# Reading a minibinder interface against a grass GRAM domain-containing protein

The target is a GRAM domain-containing protein from Poaceae, the grasses.

Target sequence: IFFLLGRIVWLWIVRLNSSLFPTYAVALGPKLSETVKGKLTLGARILQAGGVEKVFRQWFSVDKNERLVRASQCYLSTTAGPIAGMLFVSTERVAFRSDRSLAVAAPDGAKLRVPYKVTIPLRKVRRAVPTQNKHKPEQRYIEVLTNDGFEFWFMGFLSYHRSLQHLEQAIAQARR

Starting minibinder: MANYIVIVVYKNGKEKEYYFDKDQEEEAYEFIFNVREKEKNFAEAMLVEFDKDRGEIDILAMIRPR

Modelled complex:
């Protein structure tokens, strides 16, 4: 995926730098700024967008009566590796959006850069299950199990017990 | 053009992709719902939707072996 970064960066630079930023931004390159800004960029991008609740509402087309309960940095666990992103727990849903966009093939053969999203209405959540890796007990997961038997695994929470508590409370409240 | 993809990842690391058109959402869900019964060596399966208009990939469902 990072092997396609040069082509994806080219498409972004042509669109952005032709209207907003001069071509000198290309000379800085993603290598130099990506290492430092990559680890700090999520927080900065959220602030630039007007805060965590604003990005939640924009990213998931949230109704006006829906309230955000908690936003947590974490990873979506897949067999291809963890995907860094942000988990949102609201009065209506559990939602995740990846931190980085990933390259995918467009129908015309061009590579597009698109984020990954998960949206699970709370009414479809059967329960949140705290789970540990038996071989690496420091790796803790929150498994979101749905009523129809699907499962989503989240890991790498900064405040694991708080994130789990808020999710459990949201699920319980949605059943009332 | 395919709107839904079920990706089945096997324990040996190989992947199979099953494609469904935009009017086949129910078929795609039925497919992934039955993966545990029909696929003996899978490690994980996911159902994704490519939202061309929003430029996003929605992961609609994931399963692992029981």
């Amino acid at each position: 995926i990072f092997f396609l970064l040069g082509r994806i960066v080219w498409l972004w630079i042509v669109r952005l730098n032709s209207s907003l930023f001069p071509t000198y931004a290309v000379a800085l390159g993603p290598k130099l700024s990506e290492t430092v800004k990559g680890k700090l960029t999520l927080g900065a991008r959220i602030l630039q967008a007007g805060g965590v609740e604003k990005v939640f509402r924009q990213w998931f087309s949230v109704d006006k009566n829906e309230r955000l309960v908690r936003a947590s940095q974490c990873y979506l666990s897949t067999t291809a590796g963890p995907i860094a992103g942000m988990l949102f727990v609201s009065t209506e849903r559990v939602a995740f959006r990846s931190d980085r966009s990933l390259a995918v093939a467009a129908p015309d053969g061009a590579k597009l850069r698109v984020p990954y999203k998960v949206t699970i209405p709370l009414r479809k959540v059967r329960r949140a299950v705290p789970t540990q890796n038996k071989h690496k007990p420091e790796q803790r997961y929150i498994e979101v199990l749905t009523n129809d038997g699907f499962e989503f695994w989240f890991m790498g929470f900064l405040s694991y017990h708080r994130s789990l508590q808020h999710l459990e409370q949201a699920i319980a409240q949605a059943r009332r | 053009m395919a709107n839904y993809i079920v990706i089945v990842v096997y324990k040996n690391g190989k992947e199979k992709e099953y494609y469904f058109d935009k009017d086949q959402e129910e078929e795609a869900y039925e497919f992934i719902f039955n993966v545990r019964e029909k696929e003996k060596n899978f490690a994980e399966a996911m159902l994704v939707e490519f939202d061309k208009d929003r430029g996003e990939i929605d992961i609609l469902a994931m399963i692992r072996p029981r």

All structures and binding outcomes here are computer predictions, not measurements.

## 1. Binder positions 44, 58 and 64

How does Glu44→Asn + Asp58→Tyr + Arg64→Lys affect the binder's recognition of the target?

Result: Predicted recognition improves, and this variant becomes the parent, the design on which later substitutions are made.

On binder strand 3, Asn44 still touches target Thr79 but gives up the glutamate's hydrogen bonds to it. On strand 4, Tyr58 lies against target Lys117, replacing a salt bridge. In the final loop, Lys64 loses hydrogen bonds to target Ser77 but keeps contact with Glu151 and Trp153. The binder also shifts, bringing its Met46 against target Thr78 and Thr79 and its Met62 against Leu76. New packing may outweigh the lost polar bonds, though no single substitution can take the credit.

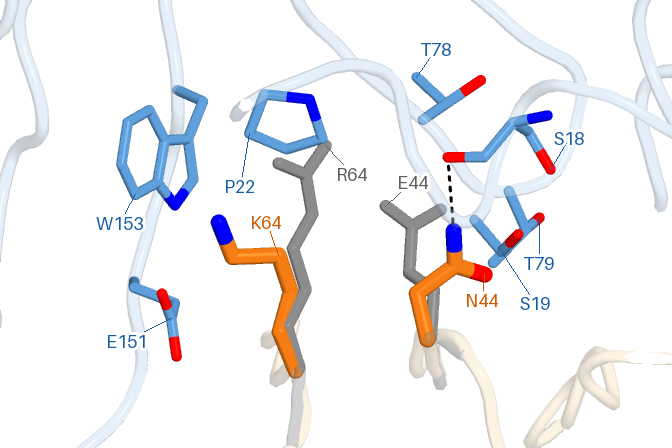
Arg64→Lys and Glu44→Asn near target Thr78, Thr79, Glu151 and Trp153, with the old binder laid onto the new pose, old side chains gray, new ones orange and target residues blue. These views use one predicted model apiece and draw its polar contacts as dashes; the discussion ignores those that don't recur across predictions.

## 2. Binder positions 1, 57 and 61

Does Met1→Phe + Ile57→Phe + Ala61→Ile help, hurt or make no difference?

Result: It hurts predicted binding badly, so the parent stays.

The variant cannot be placed reliably on the target, leaving only the parent's contacts as clues. There, binder Met1 touches target Asp108. On strand 4, Ile57 nestles against target Val104, Val114 and Tyr116 while its backbone pairs with Pro115 and Lys117, and Ala61 meets Phe150. Larger side chains might push the paired strands apart.

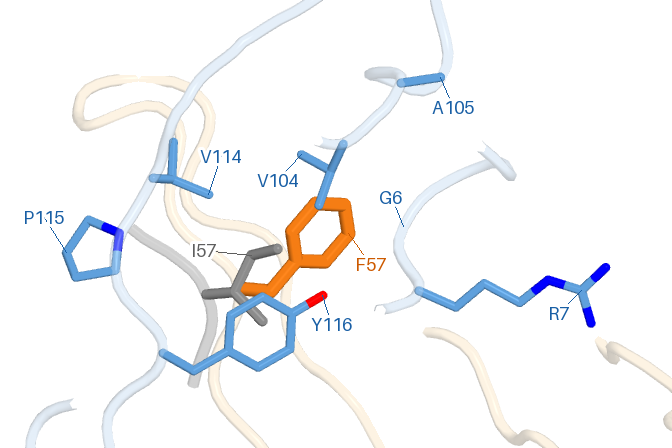
Ile57→Phe laid onto the parent's pose, near target Val104, Val114 and Tyr116.

## 3. Binder positions 12, 44 and 58

What follows for binding from Asn12→Leu + Asn44→Leu + Tyr58→Arg?

Result: Decline, predicted to be steep. The parent is kept.

No dependable binding arrangement emerges. Binder Asn12 sits in a loop without steady target contact, while Asn44 touches target Thr79. Arg58 would put a positive charge where tyrosine lay against target Lys117, so repulsion is a plausible contributor.

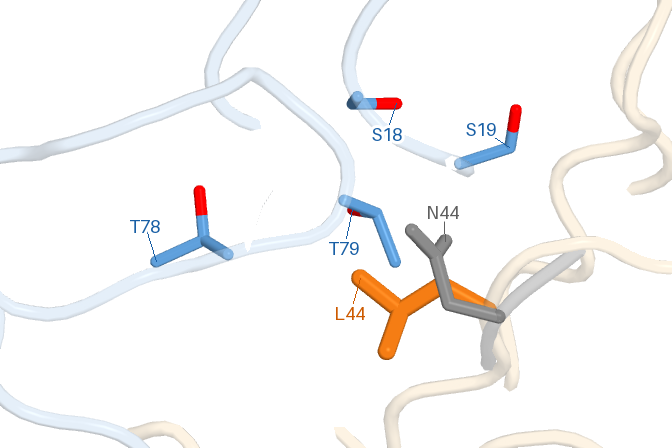
Asn44→Leu laid onto the parent's pose, near target Thr78 and Thr79.

## 4. Binder positions 5, 55 and 57

Is Ile5→Val + Gly55→Glu + Ile57→Val enhancing, neutral or detrimental to affinity?

Result: Neutral, as modelled. The substitutions are not carried forward.

Binder position 5, on strand 1, has no consistent target contact either way, and position 55 only grazes target Val114 and Pro115. The shorter Val57 keeps its backbone pairing and its contacts with target Val114 and Tyr116, but loses Val104, which binder Phe50 now reaches. Binder Lys64 drops its backbone bond to target Glu151. A slightly smaller branched residue seems tolerable at 57, perhaps because Phe50 compensates.

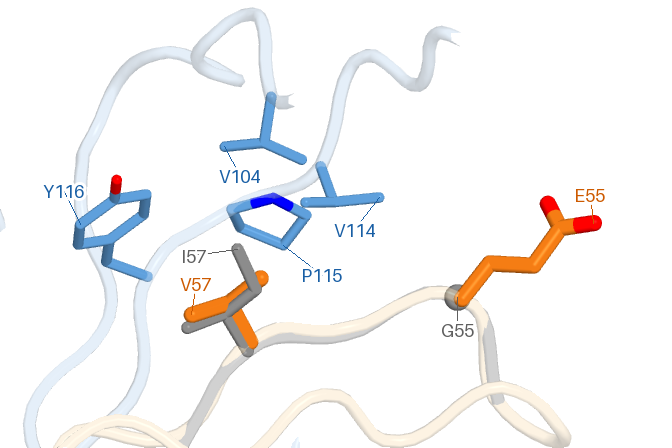
Ile57→Val and Gly55→Glu beside target Val104, Val114, Pro115 and Tyr116.

## 5. Binder positions 15, 45, 56 and 61

Does Glu15→Asn + Ala45→Ile + Glu56→Ile + Ala61→Arg favour binding or disfavour it?

Result: The prediction strongly disfavours it, and the parent stands.

The variant's position on the target is uncertain. The substitutions remove salt bridges from binder Glu15, on strand 2, to target Arg7 and Arg15, and from Glu56 to Lys117. They also add bulk at Ala45, which skims target Thr79, and at Ala61, beside Phe150. Lost charge pairing or crowding could be responsible.

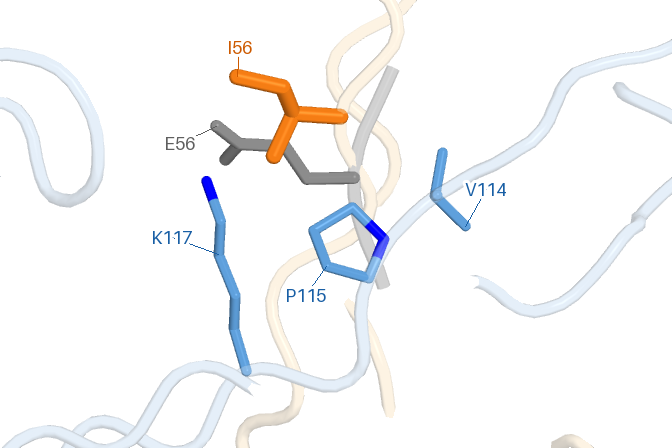
Glu56→Ile near target Val114, Pro115 and Lys117.

## 6. Binder positions 3, 17 and 63

Is binding gained or reduced with Asn3→Thr + Glu17→Lys + Ile63→Ala?

Result: Gained, in the prediction. This variant is the new parent.

Binder position 3 stays clear of the target, and Lys17 forfeits the glutamate's salt bridge to target Arg7. On strand 4, Ala63 only brushes target Phe150, which isoleucine rested against. Elsewhere, binder Arg36 gains a hydrogen bond to the target Gly149 backbone, Met62 trades Leu76 for Thr78, and Phe33 leaves Phe150. A smaller residue at 63 may let the binder settle differently, but the contacts offer no clear explanation.

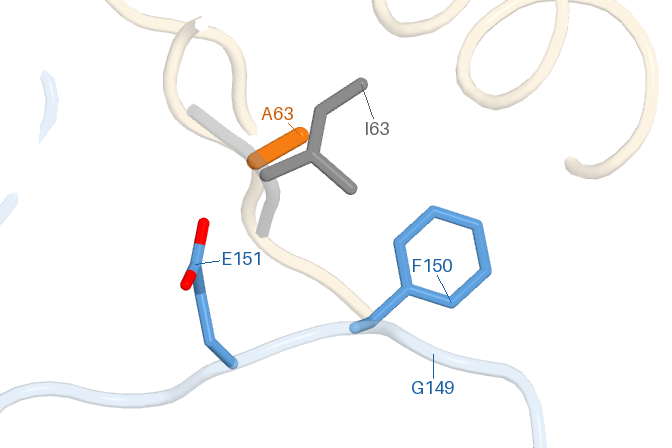
Ile63→Ala beside target Gly149, Phe150 and Glu151.

## 7. Binder positions 50, 58 and 59

What does Phe50→Trp + Tyr58→Phe + Ile59→Leu do to recognition of the target?

Result: Predicted recognition suffers greatly, and the parent remains.

These conservative-looking substitutions leave no trustworthy model of the complex. In the parent, binder Phe50 on strand 3 contacts target Ala106, Pro107 and Leu112. Tyr58 lies along target Lys117 and Thr119, and Ile59 meets Tyr116, Val118 and Phe152. Shape may matter here: tryptophan is larger than phenylalanine, and leucine lacks the branch near the backbone that suits isoleucine to strands.

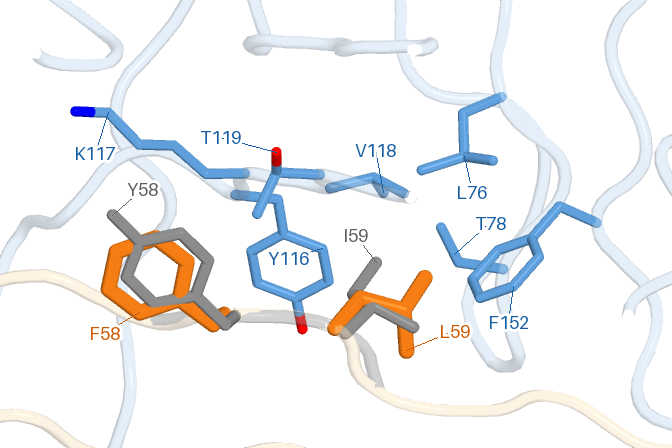
Ile59→Leu and Tyr58→Phe near target Tyr116, Lys117, Val118 and Phe152.

## 8. Binder positions 56, 58 and 59

How would you rate Glu56→Arg + Tyr58→Leu + Ile59→Leu: helpful, harmful or neutral?

Result: Very harmful to computed binding. The parent is unchanged.

Binder Arg56 replaces a salt bridge to target Lys117 with a like charge close by, a likely penalty. Leu58 keeps contact with target Lys117 but exchanges Thr119 for Val118. Leu59 retains its backbone pairing while losing target Tyr116 and reaching Leu76. Leu59 also featured in step 7, so it too is suspect.

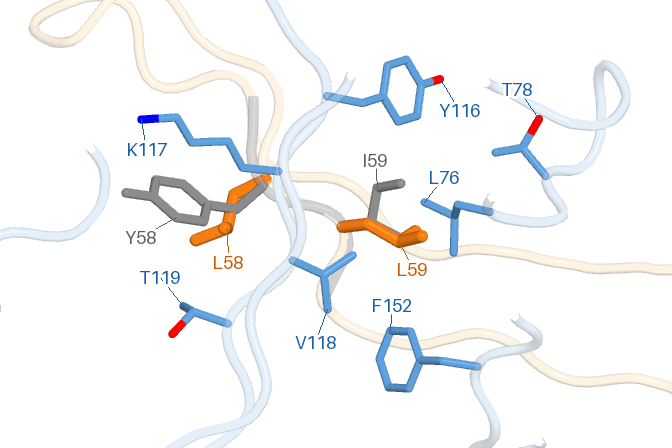
Ile59→Leu and Tyr58→Leu near target Leu76, Tyr116, Lys117 and Val118.

## 9. Binder positions 46, 50 and 55

Which word describes the binding consequence of Met46→Leu + Phe50→Tyr + Gly55→Phe?

Result: Decline, and a large one by prediction. None of these is kept.

The model finds no convincing placement. Binder Met46 had covered target Thr78 and Thr79, which a shorter leucine might fit less well. Tyr50 would bring a hydroxyl to the nonpolar patch around target Leu112, and Phe55 would add a ring where glycine skirted Val114 and Pro115.

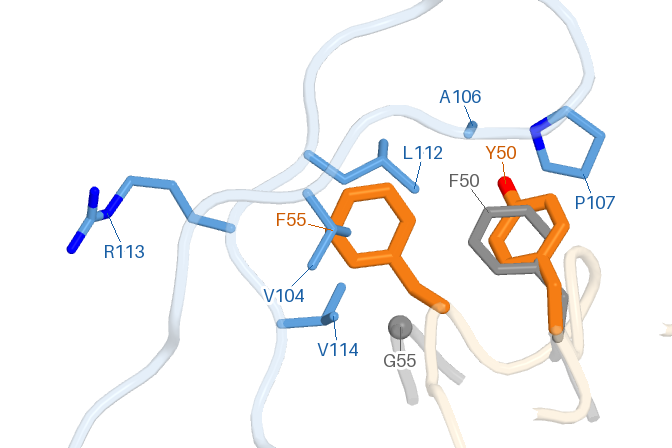
Phe50→Tyr and Gly55→Phe near target Ala106, Pro107, Leu112 and Val114.

## 10. Binder positions 52, 55, 56 and 64

Would you class Lys52→Tyr + Gly55→Lys + Glu56→Val + Lys64→Arg as enhancing, neutral or detrimental?

Result: Enhancing for predicted affinity. The variant becomes the parent.

In a binder loop, Tyr52 trades a salt bridge with target Asp108 for packing across Ala106, Pro107 and Asp108. Val56 likewise gives up its salt bridge and rests on target Pro115 and Lys117. Lys55 remains peripheral, and Tyr58 leaves target Thr119. The restored Arg64 keeps the backbone bond to target Glu151 and lies against both Glu151 and Trp153.

Exposed salt bridges often contribute little because water competes for the charges, so packing may be worth more here. Glu56 is evidently dispensable, which suggests its loss alone does not explain step 5 or 8.

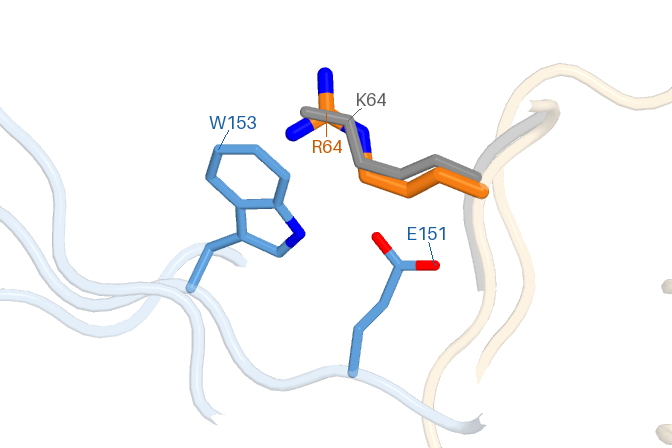
Lys64→Arg beside target Glu151 and Trp153.

## 11. Binder positions 46, 50 and 63

Is binding favoured or disfavoured by Met46→Ser + Phe50→Ile + Ala63→Val?

Result: Disfavoured, the model predicts. The parent holds.

Binder Ser46 loses target Thr78 and scarcely reaches Thr79. Ile50 abandons target Ala106, Pro107 and Leu112, just grazing Val104. Val63 gains contact with target Phe150, but binder Ile32 loses it, and the binder's N-terminus rearranges. Shrinking the side chains at 46 and 50 probably costs more packing than valine restores.

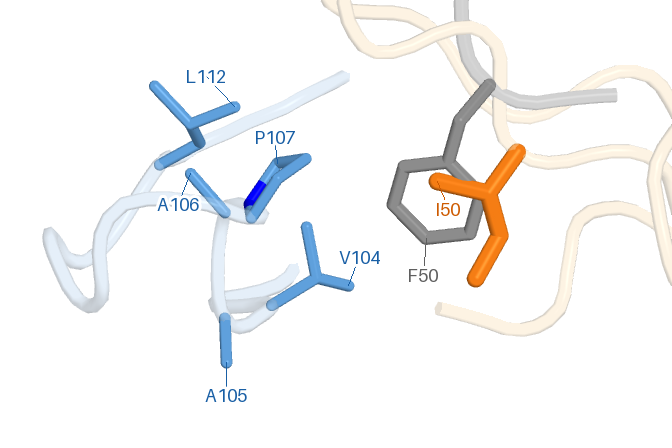
Phe50→Ile near target Val104, Ala106, Pro107 and Leu112.

## 12. Binder positions 45, 50 and 58

Does Ala45→Pro + Phe50→Gln + Tyr58→Val gain binding or reduce it?

Result: Expected binding is sharply reduced, so the parent stays.

No reliable complex is modelled. Proline at binder position 45 removes a backbone hydrogen-bond donor and could distort strand 3. Gln50 offers a polar amide to the nonpolar patch at target Leu112, and Val58 has less surface than tyrosine to lay along target Lys117.

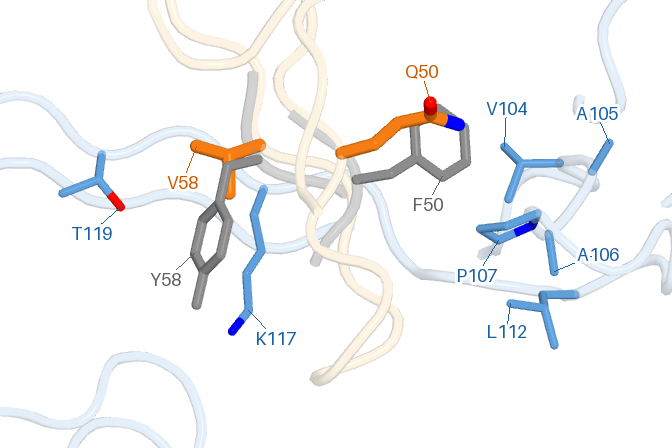
Phe50→Gln and Tyr58→Val near target Pro107, Leu112 and Lys117.

## 13. Binder positions 29, 50 and 62

How well is the target recognised after Tyr29→Val + Phe50→Leu + Met62→Arg?

Result: Far less well, by prediction. The parent is retained.

The binding arrangement is again unresolved. Tyr29, on the binder's helix, had only a glancing contact with target Phe150, and Leu50 removes the ring beside Leu112. On strand 4, Met62 had touched target Thr78 and Phe152 while pairing its backbone with Glu151. Arginine there may bury a charge in a spot suited to a nonpolar chain.

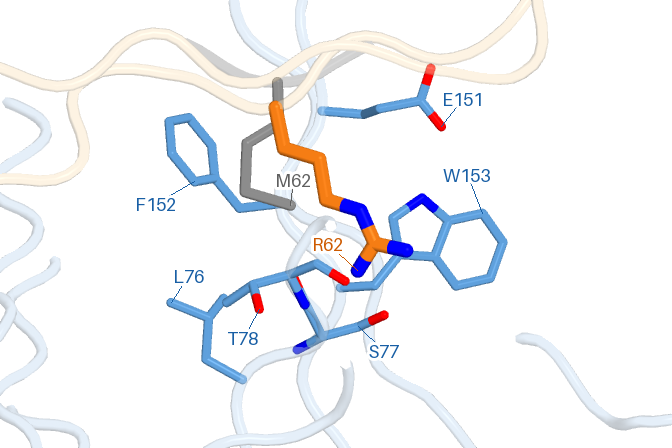
Met62→Arg laid onto the parent's pose, near target Thr78, Glu151 and Phe152.

## 14. Binder positions 1, 50 and 59

Is Met1→Lys + Phe50→Met + Ile59→Phe a help, a hindrance or neither?

Result: A major hindrance to predicted binding. The parent continues.

Binder Lys1 could in principle pair with target Asp108, but the variant has no credible placement. Flexible Met50 may substitute poorly for a flat ring, and Phe59 may be too bulky for isoleucine's place against target Tyr116 and Val118.

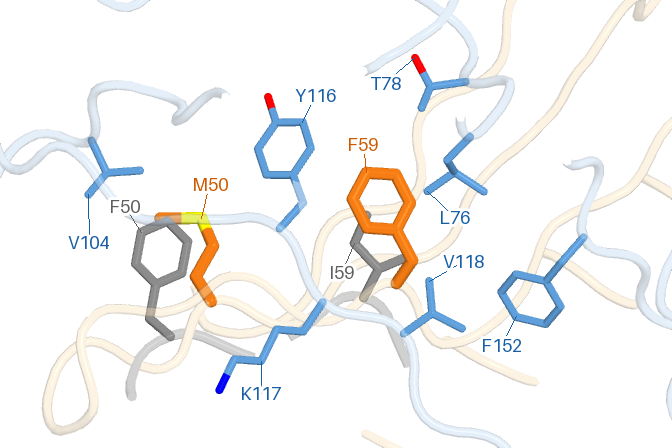
Ile59→Phe and Phe50→Met near target Val104, Tyr116, Val118 and Phe152.

## 15. Binder positions 50, 63, 64 and 66

What verdict sums up binding with Phe50→Trp + Ala63→Glu + Arg64→Leu + Arg66→Lys?

Result: Decline, computed to be severe. The substitutions are dropped.

As in step 7, a Trp50 variant cannot be positioned with confidence. Binder Glu63 would also put a negative charge near target Glu151, and Leu64 removes the long, basic side chain lying against Glu151 and Trp153. The terminal Arg66 had no lasting target contact.

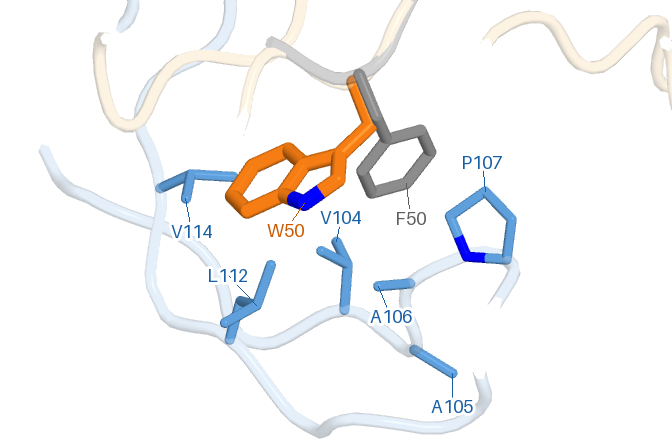
Phe50→Trp laid onto the parent's pose, near target Ala106, Pro107 and Leu112.

## 16. Binder positions 32, 45, 61 and 66

Does Ile32→Val + Ala45→Leu + Ala61→Val + Arg66→Lys enhance affinity, weaken it or leave it alone?

Result: It greatly weakens predicted affinity, and the parent stands.

With no secure placement, the cause is open. Binder Ile32, on the helix, and Ala61 both contact target Phe150, while Ala45 lies at the edge of Thr79. Every variant enlarging either alanine fares much worse, suggesting little spare room at the interface or within the binder's own fold.

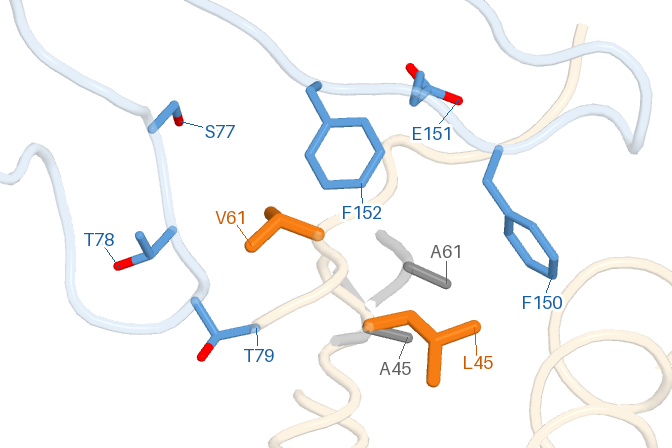
Ala61→Val and Ala45→Leu laid onto the parent's pose, near target Thr79, Phe150 and Phe152.

## What this target wants from a binder

The best design comes from step 10 and also carries substitutions from steps 1 and 6. Its interface is confidently modelled, and its predicted binding is far better than the starting design's.

Final sequence: MATYIVIVVYKNGKEKKYYFDKDQEEEAYEFIFNVREKEKNFANAMLVEFDYDRKVIYILAMARPR

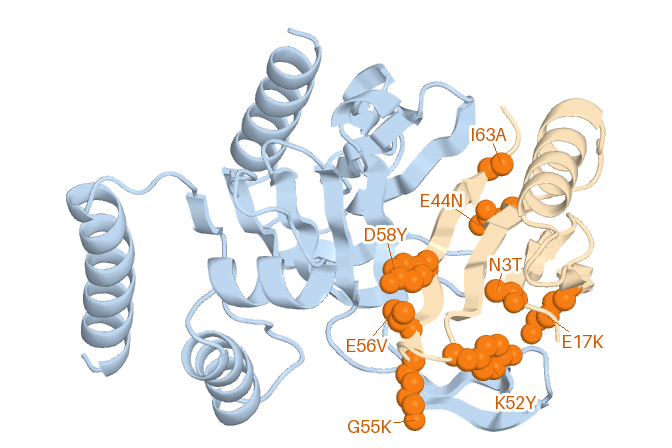
The final complex, with the target pale blue, the binder pale orange and side chains that differ from the start as orange spheres.

Because substitutions always came in groups, each preference below is an inference. The predictions favour a binder strand that pairs with the target backbone, through binder positions 57 and 59 at target Pro115 and Lys117, and through 62 at Glu151. They favour isoleucine or valine at 57, isoleucine at 59 and methionine at 62, facing the target's largely nonpolar strand surface.

Around that strand, they favour binder Phe50 and Tyr52 against the target's Ala106 and Pro107, and Met46 with Asn44 by Thr78 and Thr79. Uncharged Val56 and Tyr58 suit the flanks of target Lys117. Binder Ile32, Arg36 and Ala61 surround target Phe150, with a small residue at 63 and arginine or lysine at 64 against Glu151 and Trp153.

The predictions argue against replacing binder Phe50 or Ile59, enlarging Ala45 or Ala61, and placing arginine at 56 or 58 beside target Lys117. Overall, they favour closely fitted packing around the paired strand, even at the cost of salt bridges.